Nanobody variants against a HicB family antitoxin

The target is a Type II toxin-antitoxin system HicB family antitoxin from Gammaproteobacteria, and the binder is a nanobody.

Target sequence: MFDPTEYNITIRKVIIDGESVFEATIKELPDVAEYADSYSEAYELAIDTIETAAAMFAQAGKPFPSPYKQEQDYCATPILGYT
Starting nanobody, the first parent sequence: QVQLVESGGGLVQPGGSLRLSCAASGSVFSLVSMGWYRQAPGKQRELVAHIDPDGRTDYADSVKGRFTISRDNAKNTVYLQMNSLKPEDTAVYYCNEQLTVKGGLGYYMPLGYESWGQGTQVTVSS

Backbone model:
């Protein structure tokens, strides 16, 4: 079942032309960015973009990228210091 | 499966013209941006011209005013008209298609899925 909320969306405040805006990026679609005046609007645009992109892949007969699996942090901090 | 077939390359004298065609099959052509790239021996592949689904175009500085990209959505074909050809234009020319989406700001953004043709040789020599 397709669920756009499973995708890796990052929202952060950025400065563009001296203006503070929220940028939503999607890890699975790295060339996509949406901009809005609030977190919720940026999230909604990102969700809409994911839904639209999935429909376009389906229309093109191509498999849409699956959500990247969330990394599991088993023993990351002490072990990461050796690699 | 998208297949892109280039044609129209060849040998031409400096100052001459060629028209490249790229026929797409297996594509939803209205959903893709199209581009022409070129690669000379020992050089990196470089963008020559790009056209989005709305027909907006962009060109490398080295070809502005000499090359024109166009698309015919009814024929699933993109063209590159190359005028005033120079020896520096000698390269293999590749057709490219990218699946895109129009974002909330009205710009097309590539979705990370692209297809390439096999290329057609253009040689400009006296």

Residues are numbered sequentially along each chain as shown. All structures here are computed, and each effect is a structure prediction model's judgement of the interface, with no experiment behind it.

The first variant carried two mutations, L31→T in CDR1 and M109→A in CDR3. Its predicted effect was strongly negative, so the parent sequence stayed as it was. In the parent, L31 lay against M56 and Q59 on a target helix, while M109 covered the target's loop residues V32 and A33. With both changed, the model no longer placed the nanobody with confidence. Both replacements are smaller than the originals, so a likely reason is lost nonpolar contact, though the pair cannot show which mutation mattered more.

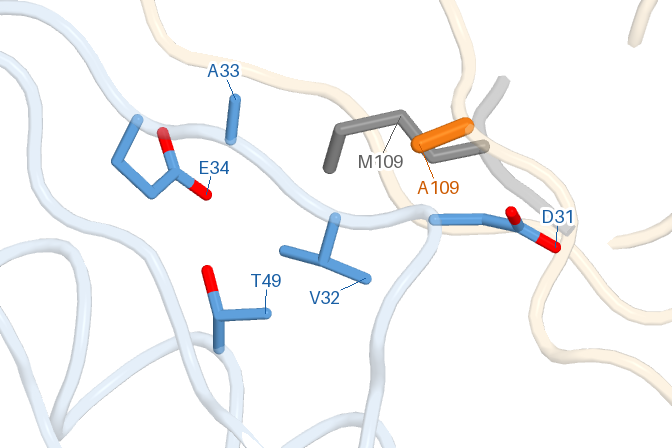
Close-up of M109→A, with the old side chain in gray, the new one in orange and target residues D31, V32, A33, E34 and T49 in blue. Each close-up shows one of several predicted models, with close polar atoms joined by dashes; a bond that most other predictions lack is treated as absent in the text.

The next variant had a single mutation, G103→H in CDR3, and it ranked far worse than the parent sequence, which was kept. G103 sits where the loop passes close to the target's strand residue E34, making only marginal contact. Histidine's charge would not obviously be a problem beside an acidic residue, yet the confident pose was lost. The simplest inference is size: glycine has no side chain, and a ring at this position probably needs room that the close approach does not offer.

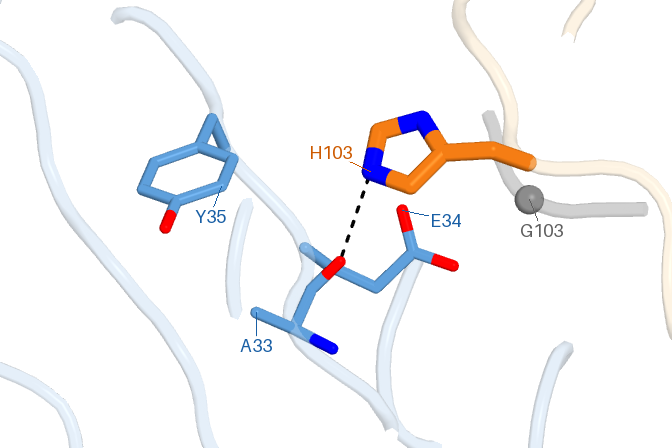
Close-up of G103→H beside target residues A33, E34 and Y35.

Two mutations came together in the following variant: V28→Q in CDR1 and G104→D in CDR3. The predicted effect was negative, though less severe than for the earlier variants, and the parent sequence was retained. V28 had touched Q59 and A60 on the target; Q28 kept only Q59. At position 104, the backbone hydrogen bond to the target's E34 survived, and the new aspartate also reached L45. Elsewhere, L31 lost Q59 and V101 lost M56. Aspartate brings a negative charge close to the acidic E34, which may have contributed, but the result belongs to the pair.

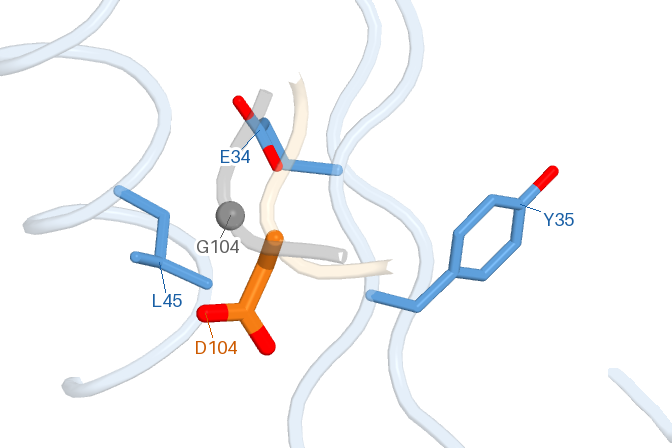
Close-up of G104→D with target residues E34, Y35 and L45.

L111→N and Y113→Q, both in CDR3, were tested together. This variant ranked far worse, and the parent sequence did not change. L111 had rested on A53 and F57, two helix residues of the target, and Y113 on F57 and the loop residue K62. The model gave no trustworthy placement for the altered loop. Both mutations put a polar amide where a larger nonpolar or aromatic side chain had met F57, which probably weakened the predicted interface. How much each one cost is unresolved.

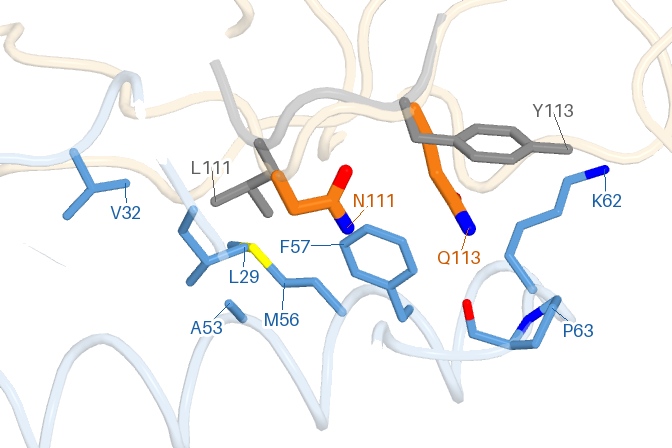
Close-up of L111→N and Y113→Q, with the variant laid onto the parent's pose, near target residues L29, V32, A53, M56, F57, K62 and P63.

A single mutation came next, L99→N in CDR3. The predicted effect was strongly negative, and L99 was kept in the parent sequence. This leucine had one clear partner, the aromatic F57 of the target. With asparagine there, confidence in the binding pose disappeared. Because nothing else was altered, the drop can be assigned to this position. Asparagine is close to leucine in size but polar, so the likely fault is a polar group facing a nonpolar surface.

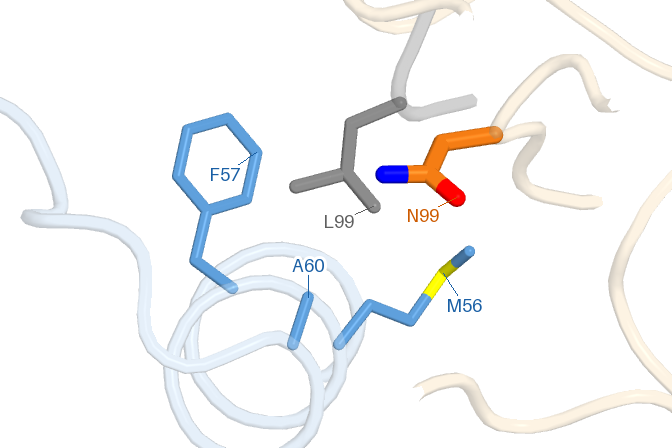
Close-up of L99→N with target residues M56, F57 and A60.

The next variant paired G104→H with L105→S, neighbors in CDR3. It ranked better than the parent sequence and replaced it, so both mutations were carried forward. G104 had offered only its backbone hydrogen bond to the target's E34. H104 kept that bond and added side-chain contact with E34 and L45. In exchange, the packing of L105 on the target's Y35 was given up, and S105 made only slight contact with E34. Histidine is polar and can carry positive charge, which plausibly suits an acidic neighbor better than aspartate did, but the gain is shared with L105→S.

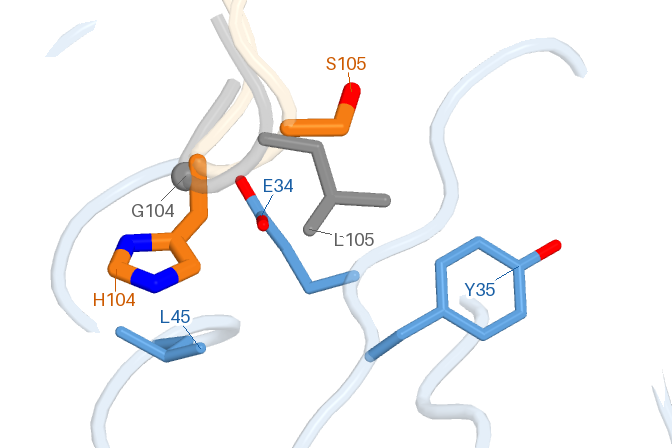
Close-up of G104→H and L105→S with target residues E34, Y35 and L45.

Starting from that new parent sequence, T100→V and Y113→L were introduced in CDR3. The predicted effect was positive, and both mutations joined the parent. Position 100 hardly changed its contacts, grazing the target's M56 before and after. Y113 had lain against F57 and K62 and formed a hydrogen bond to K62; L113 kept the packing and lost the bond. The prediction therefore improved despite one fewer polar interaction. Both new side chains are nonpolar, which may suit the nearby M56 and F57, but the contacts do not show where the gain arose.

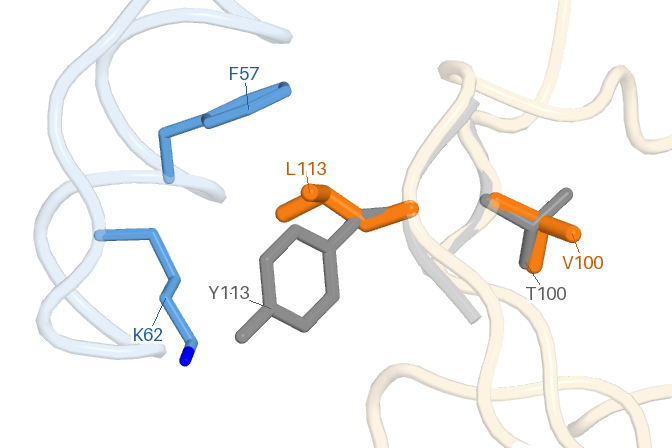
Close-up of Y113→L and T100→V with target residues F57 and K62.

L31→S in CDR1 and L99→F in CDR3 made up the next variant. It ranked worse, and the parent sequence kept both leucines. F99 still met F57 and also gained contact with A60, another helix residue of the target. S31, however, lost Q59 and scarcely reached M56, where L31 had touched both. A short polar serine covers less nonpolar surface than leucine, so the loss at position 31 may have outweighed the extra contact at 99. Phenylalanine was not tested alone, so its own effect is unknown.

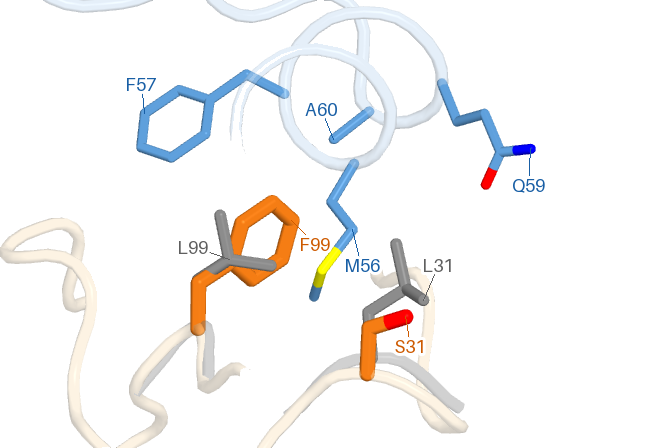
Close-up of L99→F and L31→S with target residues M56, F57, Q59 and A60.

M109→P was then tried by itself in CDR3. The predicted effect was strongly negative, leaving M109 in place. The methionine had covered V32 and A33 in a target loop, and with proline no reliable pose was found. Proline is smaller than methionine and far more rigid, so it probably cannot cover the same surface. Alanine, also smaller, had appeared here in the first variant with a similarly poor result, although L31→T accompanied it.

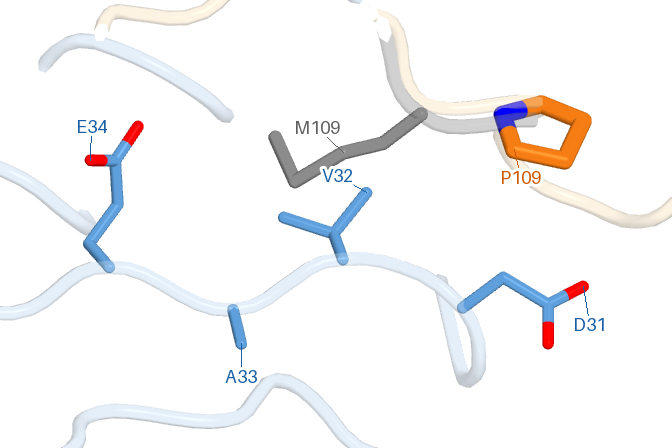
Close-up of M109→P, with the variant laid onto the parent's pose, near target residues D31, V32, A33 and E34.

In CDR1, V28→L was a single, conservative mutation. Its predicted effect was neutral, so the parent sequence kept its valine. V28 had only brushed the target's Q59 and A60, whereas the longer leucine packed against both. At the same time, L111 gained contact with M56 and L31 lost its contact with Q59. The larger side chain did reach further, but the gains and losses may simply have balanced.

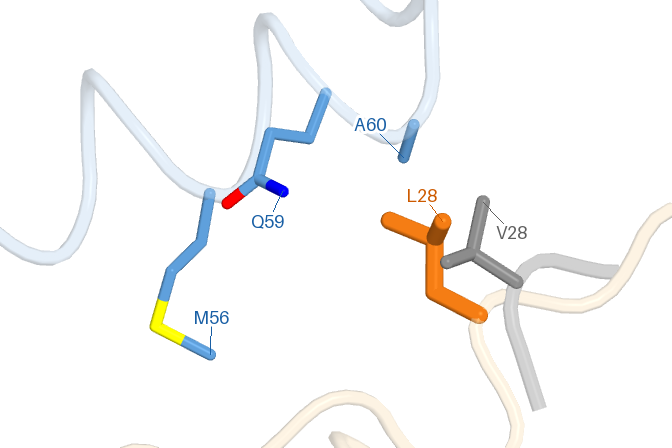
Close-up of V28→L with target residues M56, Q59 and A60.

The same CDR1 position changed again in the next variant, as V28→I, together with L99→H in CDR3. It ranked far worse, and neither mutation was kept. V28 had been a marginal contact to Q59 and A60, while L99 held its place against F57. The model could no longer settle on a confident arrangement. Histidine is more polar than leucine, and asparagine at position 99 had already been strongly unfavorable alone, so L99→H is the likelier cause. The combination cannot prove it.

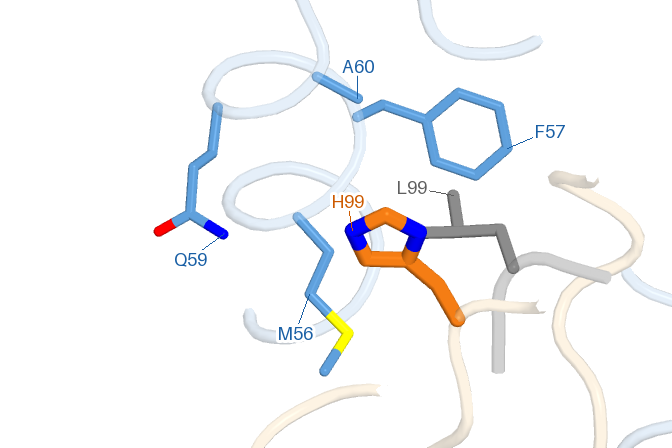
Close-up of L99→H with target residues M56, F57, Q59 and A60.

P110→T and L111→I, adjacent in CDR3, were combined next. The predicted effect was strongly negative, and the parent sequence was unchanged. P110 had sat against the target's loop residue D31, and L111 had spanned L29, A53 and F57. Confidence in the pose was lost. Isoleucine is as nonpolar as leucine and about the same size, so hydrophobicity alone does not explain the result. The different branching of isoleucine or the loss of proline could be responsible, and the contacts do not decide between them.

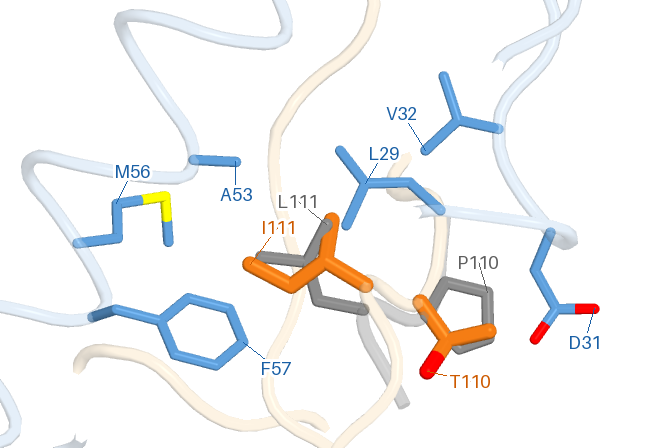
Close-up of L111→I and P110→T with target residues L29, D31, V32, A53, M56 and F57.

The following variant joined V101→T to G103→I, again in CDR3. It ranked far worse than the parent sequence, which remained in use. V101 had packed against T52 and M56 on a target helix, and G103 had lightly touched E34. Neither new residue was modelled in a dependable position. Threonine is similar in size to valine but more polar, while isoleucine adds bulk where histidine had already been strongly unfavorable alone. The crowding at 103 is therefore a reasonable suspect, and V101→T remains untested by itself.

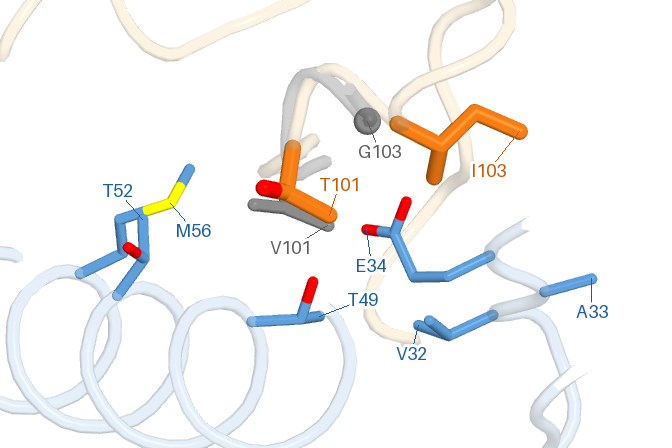
Close-up of V101→T and G103→I with target residues V32, A33, E34, T49, T52 and M56.

L99→M and G103→Y were paired in another CDR3 variant. Its predicted effect was strongly negative, so L99 and G103 both stayed. Again L99 had been packed on F57 and G103 had lain close to E34, and again the confident pose vanished. Methionine is nonpolar like leucine, so a polarity mismatch cannot be blamed at position 99. The large tyrosine replacing glycine is the more likely problem, consistent with the histidine result at 103, but methionine's share is unknown.

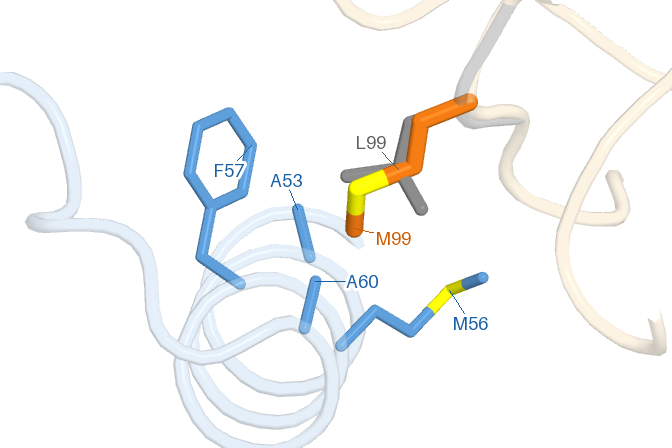
Close-up of L99→M, with the variant laid onto the parent's pose, near target residues A53, M56, F57 and A60.

Next came L99→T with P110→I, two more CDR3 mutations. This variant ranked far worse, and the parent sequence held. The two positions face different parts of the target: L99 meets F57 on a helix, and P110 meets D31 in a loop. No well-supported pose remained after the changes. Threonine is smaller and more polar than leucine, which probably leaves F57 less well covered. Isoleucine also removes the proline next to D31, so the two effects cannot be separated.

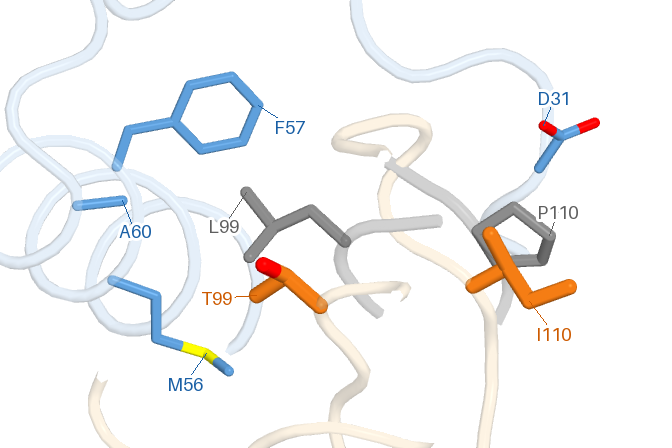
Close-up of L99→T and P110→I with target residues D31, M56, F57 and A60.

Attention returned to CDR1 with the single mutation L31→I. The predicted effect was positive, and I31 entered the parent sequence. I31 kept the contacts of L31 with M56 and Q59. Elsewhere, L111 gained M56, while V101 lost M56 and H104 lost a hydrogen bond to the target's D48. The listed contacts do not clearly explain the improvement. At most, they suggest that a branched nonpolar side chain fits this helix surface slightly differently from leucine.

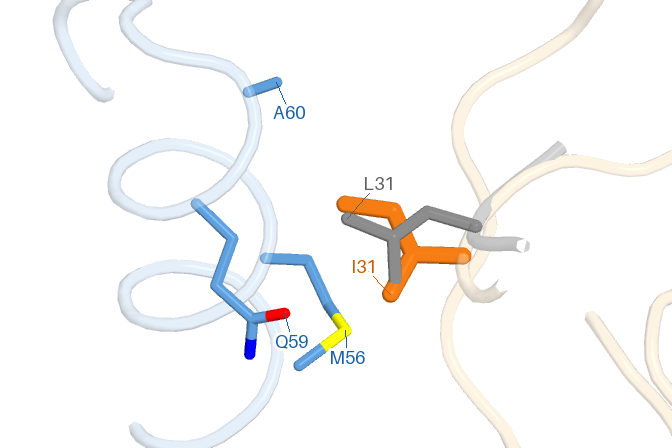
Close-up of L31→I with target residues M56, Q59 and A60.

Position 31 changed once more, as I31→H, alongside V100→Y in CDR3. This variant ranked far worse, and the parent sequence kept I31 and V100. H31 still touched M56 but lost Q59, and Y100 grazed M56 much as V100 had. V28 gained Q59, while L99 lost A60 and L111 lost M56. Replacing nonpolar isoleucine with a polar ring probably suits the M56 side of the helix less well. The bulk of tyrosine may also have disturbed the loop, so the blame stays shared.

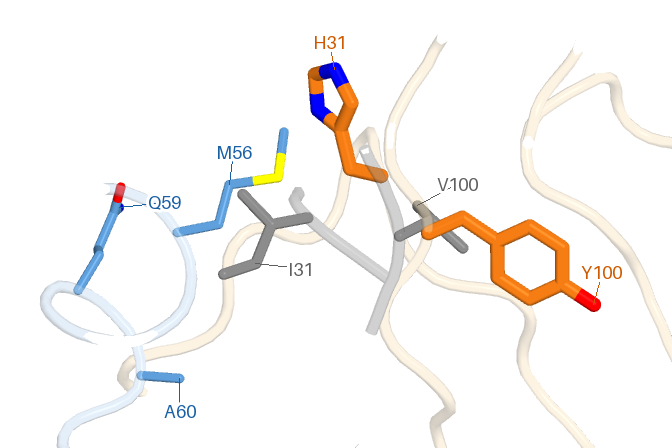
Close-up of I31→H and V100→Y with target residues M56, Q59 and A60.

L111→F was examined alone in CDR3. The predicted effect was strongly negative, and L111 remained. By this stage the leucine touched L29, A53, M56 and F57, making it one of the most connected residues of the binder. With phenylalanine, the model found no pose it could support. Since phenylalanine is also nonpolar, size and shape are the probable issue: a bulky flat ring may not fit among four neighbors that accommodate leucine.

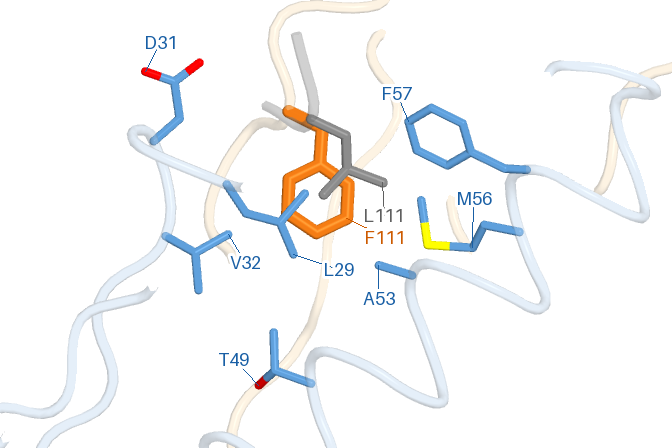
Close-up of L111→F with target residues L29, D31, V32, T49, A53, M56 and F57.

The best design overall is the parent sequence that includes L31→I. It differs from the starting nanobody by L31→I, T100→V, G104→H, L105→S and Y113→L, and it ranks far better than that starting point in the predictions.

Final sequence: QVQLVESGGGLVQPGGSLRLSCAASGSVFSIVSMGWYRQAPGKQRELVAHIDPDGRTDYADSVKGRFTISRDNAKNTVYLQMNSLKPEDTAVYYCNEQLVVKGHSGYYMPLGLESWGQGTQVTVSS

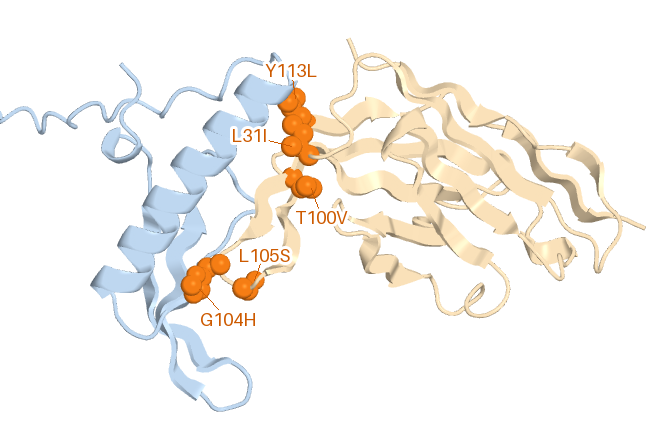
The whole final complex, with the target in pale blue, the nanobody in pale orange and the side chains that differ from the start as orange spheres.

The predictions favor a binder that lays nonpolar side chains along the target's helix residues T49, T52, A53, M56, F57 and A60. Position 99 wants leucine against F57: asparagine failed alone, and every other replacement appeared in a variant that ranked worse. Position 111 also wants leucine, since phenylalanine was strongly unfavorable alone, and asparagine and isoleucine did badly in pairs. At 31, isoleucine was preferred to leucine, while threonine, serine and histidine all came in unfavorable pairs. Valine at 101 is worth keeping, although its one replacement was never isolated. Leucine at 113 can cover F57 and K62, but its benefit was shared with T100→V.

Toward the target's loop, methionine at 109 covers V32 and A33, and proline there was clearly unfavorable. Proline at 110, beside D31, is best left alone, with the caution that both of its replacements were tested in pairs. Near the acidic E34, position 103 should stay glycine, because histidine failed alone and larger side chains fared no better in combination. Histidine at 104 looks favorable next to E34 and L45, and aspartate less so, though neither was tested alone. Position 28 is more forgiving, at least of leucine. The main things to avoid are polar replacements facing F57 and M56, added bulk at 103, and the assumption that one nonpolar side chain can stand in for another.